Student: The target is a putative Pirin family protein from bacteria: MKSVYHAADSRGTANHGWLKSRHTFSFGHYYDPKRMGFGTLLVINDDQVIGGQGFGTHPHRDMEIISIPLSSDLAHKDSMGNGSIIKNGDIQVMSAGTGVTHSEMNANADQIVKFLQIWIQPNKAGVTPRYQQISLADLIGKNEFGQVLSPNADDAGV
The starting minibinder is: DDDYDYFKIVDDDDTLFLKFIYDVDTGLITLRIMRVDKDDPDVDVDDVKDGIIAEVKADGDAEIIV

Predicted starting complex, target first:
């Protein structure tokens, strides 16, 4: 398999003041025809959000949405009735399916939150929306791969 | 059978390697994560990168290898 290296400083950049984002694949106003995704993996954004700010309530449909805080914490609320703090060291997944709305806010007023946002296109449209969150410490150890996201419900992880 | 990795920083001394496995027949993604202490003498980080599409160090930005 031929590999292509994507240096961090070669990624698309968006700066909205309260949000600084680096785009691994084409996203928003960033377009590179050679970086459209990897199979059904469509988005890997490395985001930084200033304290007290975030993404207000917005809709998703037919998308698997994963958030992994790398420093500080995220606050999540959605139309399914979930409200949670996604802490550094957690992985969160939300299946939008037939449709959800959610907000993703910096949980702390005085710190920048840094997190990965990952979008995966589902292979089936119209699934029932779901939300899951788990500590990575429960799934992975050192120096070996642990499974954290699987399409098979019998597998470990979310 | 295509492998695809990406990482997450857990603390100052750790590196996370993420492996996205894309099944071309089903269109489904599996994600696996490995945590590596960057100072661990039993692990050669460069050898781990040979199947890895992305790595970011504890204080650095993500790098994607596809």
All structures and binding outcomes here are computed predictions, not assay results.

Does the mutant with F20R, L28A and I33V improve predicted binding?

Tutor: No, it makes it worse. In the starting binder, F20 rests against target L41, I44 and I118, L28 against N123 and P151, and I33 against I140 and V148. Adding charge to a greasy patch while trimming other side chains probably costs packing, but the mutant has no reliable pose to check.

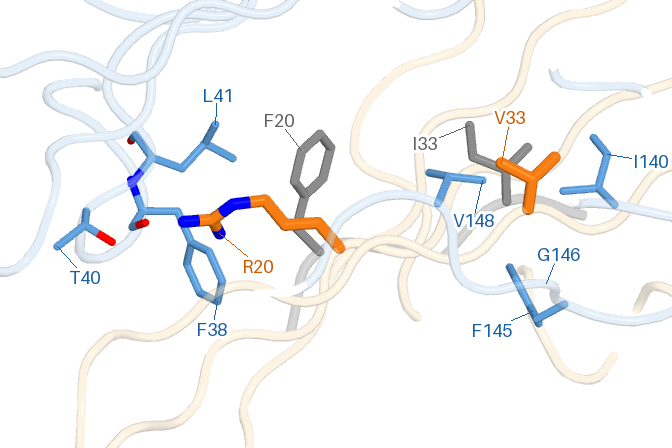
I33V and F20R overlaid on the earlier pose near target L41, I140 and V148, with old side chains gray, new ones orange and target residues blue. Each close-up shows one of several predicted models, with close polar atoms joined by dashes; the text goes by what most predictions agree on, which may be fewer bonds.

Student: Is it correct to expect F20Q, L31A and A62T to outperform the starting design?

Tutor: Incorrect; the mutant is predicted to do far worse, and cannot be placed with confidence. Binder L31 normally pairs its backbone with target V148 and L149 and packs against them, while A62 is marginal. Shrinking L31 and making position 20 polar plausibly weakens the hydrophobic interface, though no swap is isolated.

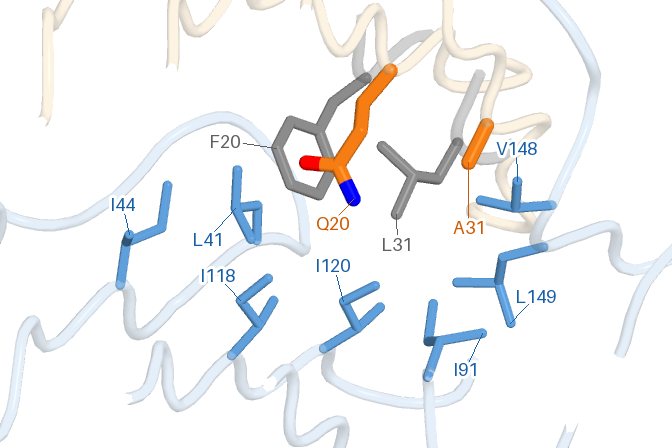
L31A and F20Q overlaid on the earlier pose near target L41, I44, V148 and L149.

Student: What is the predicted consequence of K8E for target engagement?

Tutor: Probably much stronger engagement, making this the best design so far. K8, in the binder's first strand, has no stable contact, whereas E8 forms backbone hydrogen bonds with target V4 and H6. The pose shifts: binder I64 gives up its pairing with H6, and binder D12 gains a salt bridge to target R22. Since E8 bonds through its backbone, the charge reversal may act indirectly, helping the strand settle.

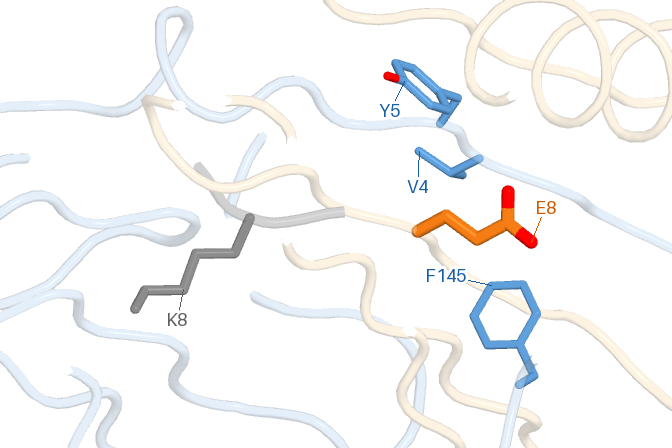
K8E near target V4, Y5 and F145, with the old binder overlaid on the new pose.

Student: Does adding F7S, I29F and A62G improve modelled binding?

Tutor: No, it makes it far worse. Binder F7 nestles among target V4, H6, T24, F25, F38 and I44; serine leaves only backbone pairing with V4. F29 adds target F38 and T40 to the contacts of I29, G62 remains marginal, and the pose moves. Emptying the aromatic site is the likeliest cause.

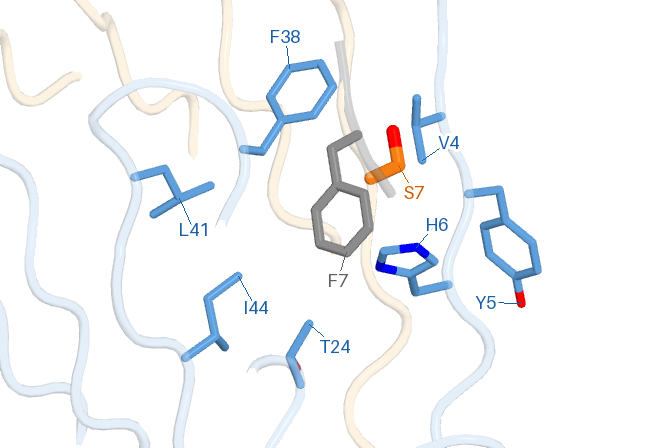
F7S beside target V4, H6, T24, F38 and I44.

Student: Is it correct that I29V, V56F and A62N should outperform the best design so far?

Tutor: Incorrect; predicted performance is on par, so the swaps are dropped. The shorter V29 keeps target I120 but loses L41. In the binder's helix, F56 covers target S3, V4 and Y5 just as valine does. N62 gains a hydrogen bond to S3 while binder D59 loses its own, so gains and losses may cancel.

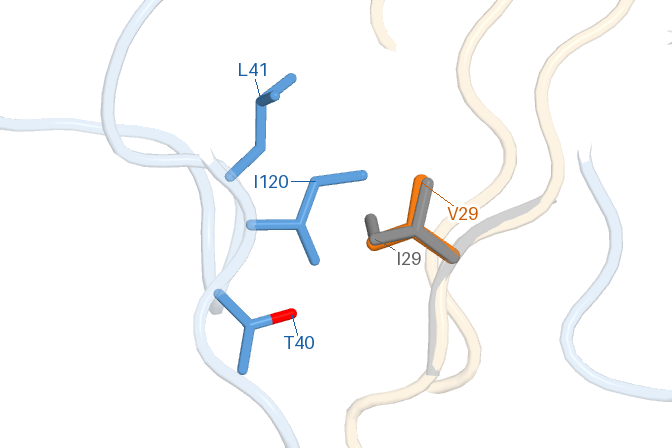
I29V beside target T40, L41 and I120.

Student: What do the predictions say about D5A, D11N and E63D?

Tutor: Probably stronger engagement, and this becomes the best design so far. A5 retains the contacts with target K2 and F38, and D63 retains backbone pairing with S3 and Y5. Loop residue D11 only grazes target A8, but N11 reaches L70 and L116. Removing charge beside hydrophobic residues may help, though the credit belongs to the set.

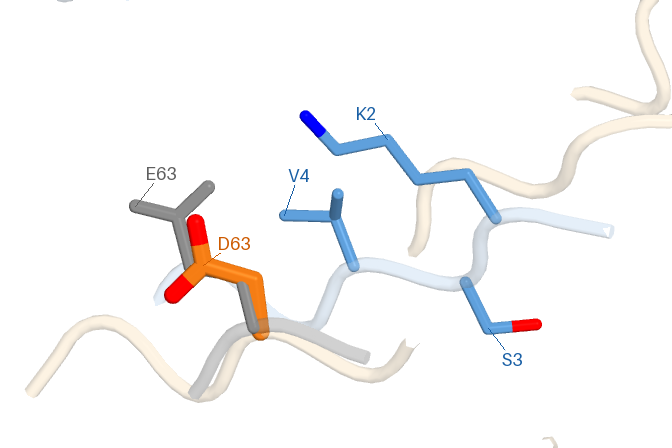
E63D beside target K2, S3 and V4.

Student: Does D37W improve predicted binding?

Tutor: No, it's roughly neutral and is not kept. D37, in the binder's third strand, has a backbone hydrogen bond to target N143. Tryptophan finds no lasting partner, while binder V36 picks up contact with N143. The extra bulk seems to offer nothing here.

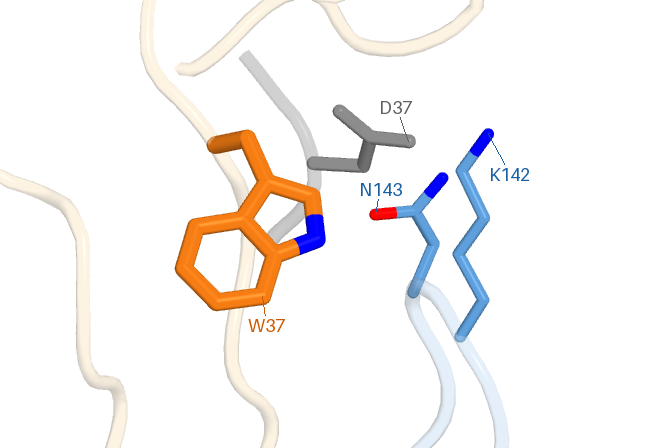
D37W beside target K142 and N143.

Student: Would it be correct to expect Y6K, Y22F and D63E to beat the best design so far?

Tutor: Incorrect; the mutant underperforms in the predictions. K6 preserves the first strand's contacts with target M1 through V4, and E63 preserves the pairing with S3 and Y5. Binder Y22 lies along target F38, G39 and T40; without its hydroxyl, the ring touches F38 and L41 instead. That may matter, but the contacts don't settle the cause.

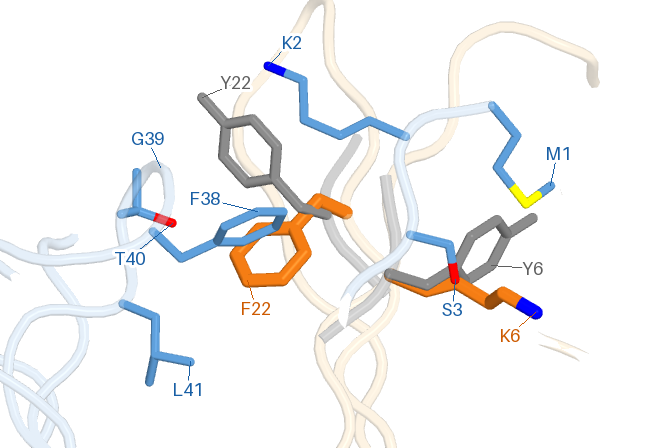
Y6K and Y22F near target M1, K2, S3, F38, G39 and T40.

Student: What should V56P do to engagement?

Tutor: Probably weaken it greatly. Binder V56 sits against target S3, V4 and Y5, and proline loses that contact. Phenylalanine was tolerated here alongside other swaps, so the likely problem is proline's backbone, which lacks the amide hydrogen a helix needs.

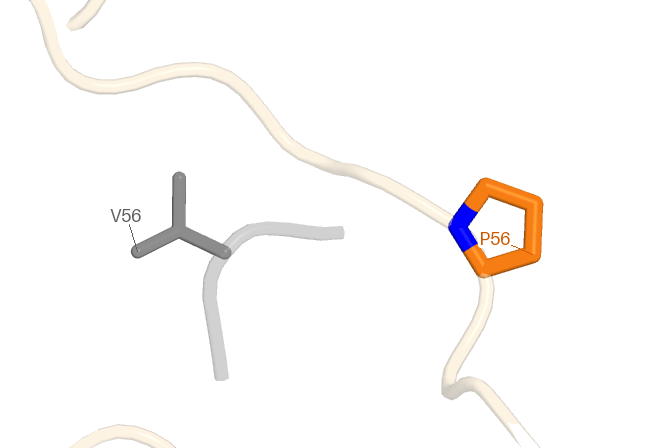
V56P with the old binder overlaid on the new pose and no target residue close enough to draw.

Student: Do Y4A, F7W and F20Y improve computed binding?

Tutor: No, they make it far worse. A4 touches target M1, which tyrosine only brushes. W7 keeps H6, T24, F25 and L41 but loses V4, F38 and I44. Y20 hydrogen-bonds to target T40 and leaves I44 and I118. Both larger rings seem to fit less well than phenylalanine, although their effects can't be separated.

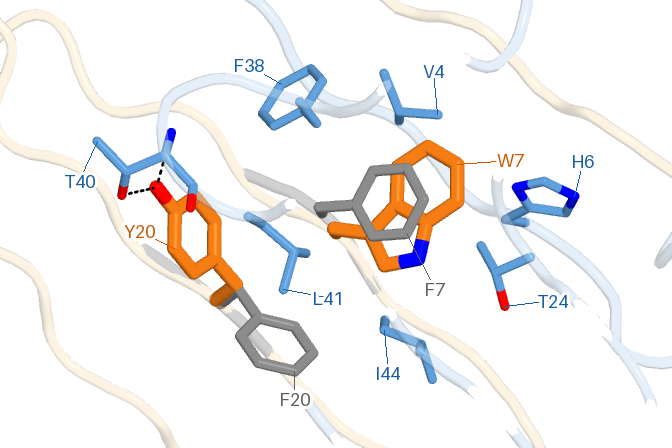
F7W and F20Y among target H6, T24, F38, T40, L41 and I44.

Student: Is it correct that I65F is predicted to outperform the best design so far?

Tutor: Incorrect; it underperforms. I65, in the binder's last strand, pairs with the backbone of target Y5 and A7 and leans on H6. Phenylalanine keeps all that and adds target V4 and R35, while binder I52 loses target F145. More contact at one position need not improve the whole.

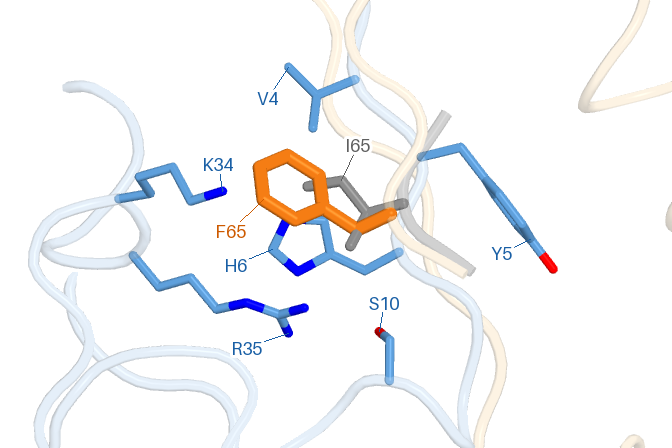
I65F beside target V4, Y5, H6 and R35.

Student: And what is the prediction for I65E?

Tutor: Probably weaker engagement. Glutamate keeps the same backbone pairing and H6 contact and adds a salt bridge to target R35, yet binder I52 again loses F145. Isoleucine's branched side chain favors strands, which may explain its advantage over both replacements.

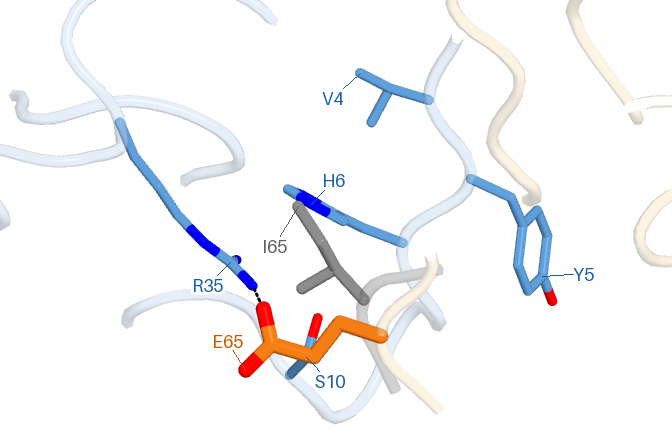
I65E beside target V4, Y5, H6 and R35.

Student: Do E8R, L18F and V43N improve predicted binding?

Tutor: No, they make it far worse. R8 loses the pairing with target V4 and H6, the pose shifts, and binder Y6 lets go of the V4 backbone. F18 adds target I68 to leucine's L116 contact, while N43 largely withdraws from N143. As lysine also fared poorly at position 8, positive charge there is the main suspect.

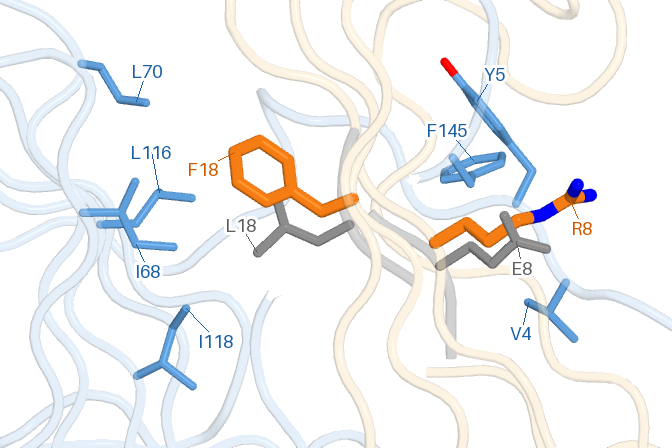
L18F and E8R near target V4, Y5, I68 and L116.

Student: Is it correct to expect D12Y to outperform the best design so far?

Tutor: Incorrect; it falls far behind in the predictions. The binder's loop residue D12 forms salt bridges with target R11 and R22, despite lying near the like-charged D46. Tyrosine can touch and hydrogen-bond to R22 but cannot pair charges. The pose shifts and binder E8 loses its bond to H6, suggesting that the salt bridges help hold the first strand in place.

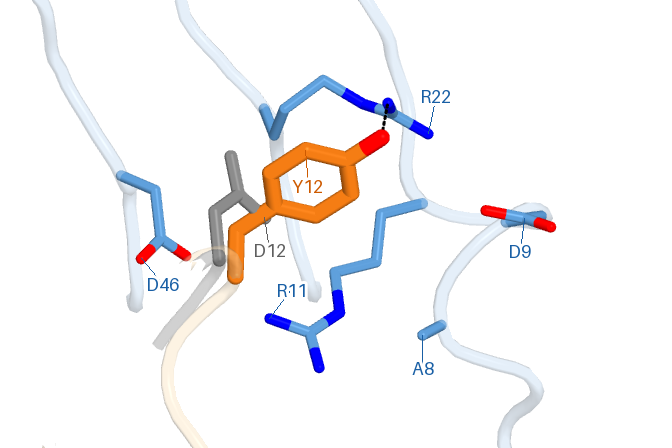
D12Y beside target R11, R22 and D46.

Student: What consequence is predicted for Y4H, L16N and L18V?

Tutor: Probably much weaker engagement. H4 stays as peripheral as tyrosine. In the binder's second strand, L16 covers target I68 and L70, but asparagine keeps only L70. L18 rests on target L116, which valine hardly reaches. Polar or shorter side chains likely leave this hydrophobic surface poorly covered.

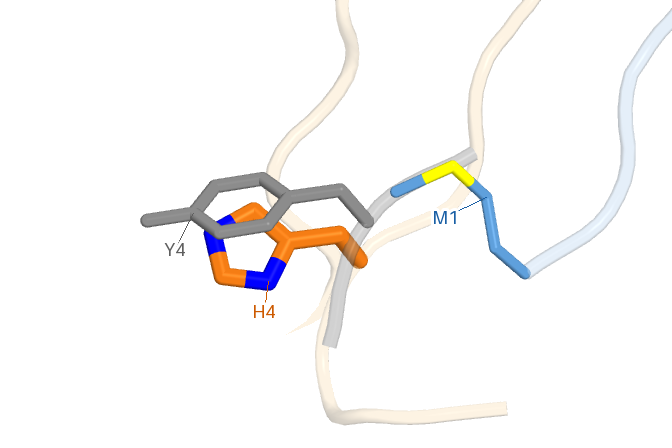
Y4H beside target M1.

Student: Does D2L improve modelled binding?

Tutor: Yes, and it is kept. Binder D2 just skims target M1, and leucine only skims M1 and K2, so direct contacts don't explain the gain. Farther along the strand, E8 gains hydrogen bonds to target A8 and R11, and V10 meets A8, so the effect may be indirect.

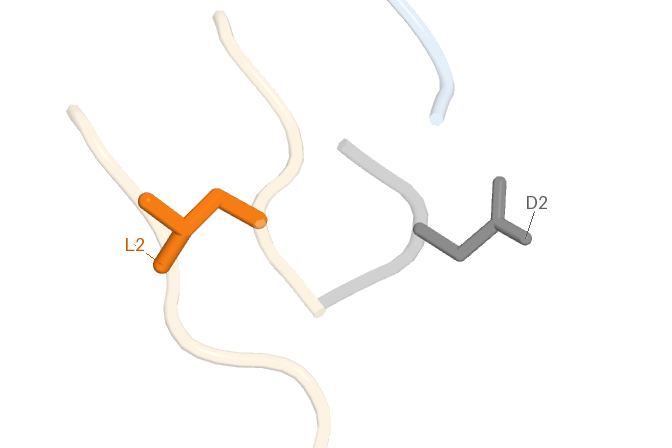
D2L with the old binder overlaid on the new pose and no target residue close enough to draw.

Student: Which design is best overall?

Tutor: The one carrying D2L, D5A, K8E, D11N and E63D, predicted to bind far better than the start, with a confidently modelled interface: DLDYAYFEIVNDDDTLFLKFIYDVDTGLITLRIMRVDKDDPDVDVDDVKDGIIAEVKADGDADIIV

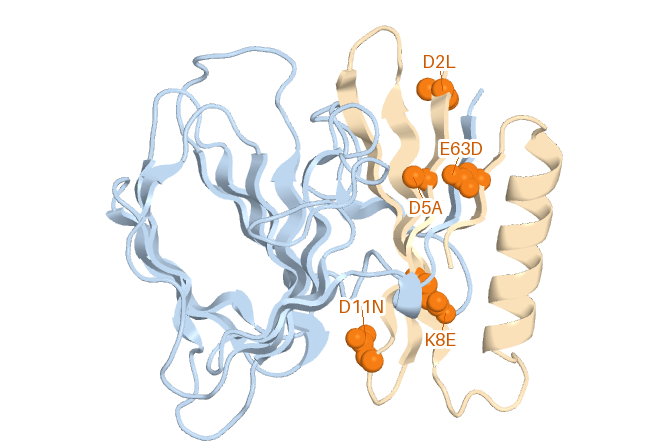
The final complex, with the target pale blue, the binder pale orange and side chains that differ from the start as orange spheres.

Student: So what does this target want from a binder?

Tutor: The predictions favor strand pairing backed by hydrophobic packing. The binder's first and last strands flank target residues 2 to 7, while L31, I33 and R35 pair with the target backbone between N143 and L149.

Single swaps support glutamate at binder position 8, aspartate at 12 near the target's arginines, leucine over aspartate at 2, isoleucine at 65 and a helix-compatible residue at 56. Grouped swaps suggest, less firmly, phenylalanine at 7 and 20 against target L41 and I44, and leucine at 16, 18 and 31.

The predictions argue against positive charge at 8, proline at 56, and shrinking or adding polarity to the hydrophobic anchors. Larger rings and extra salt bridges are no automatic gain, and seem less valuable than keeping the strands well seated.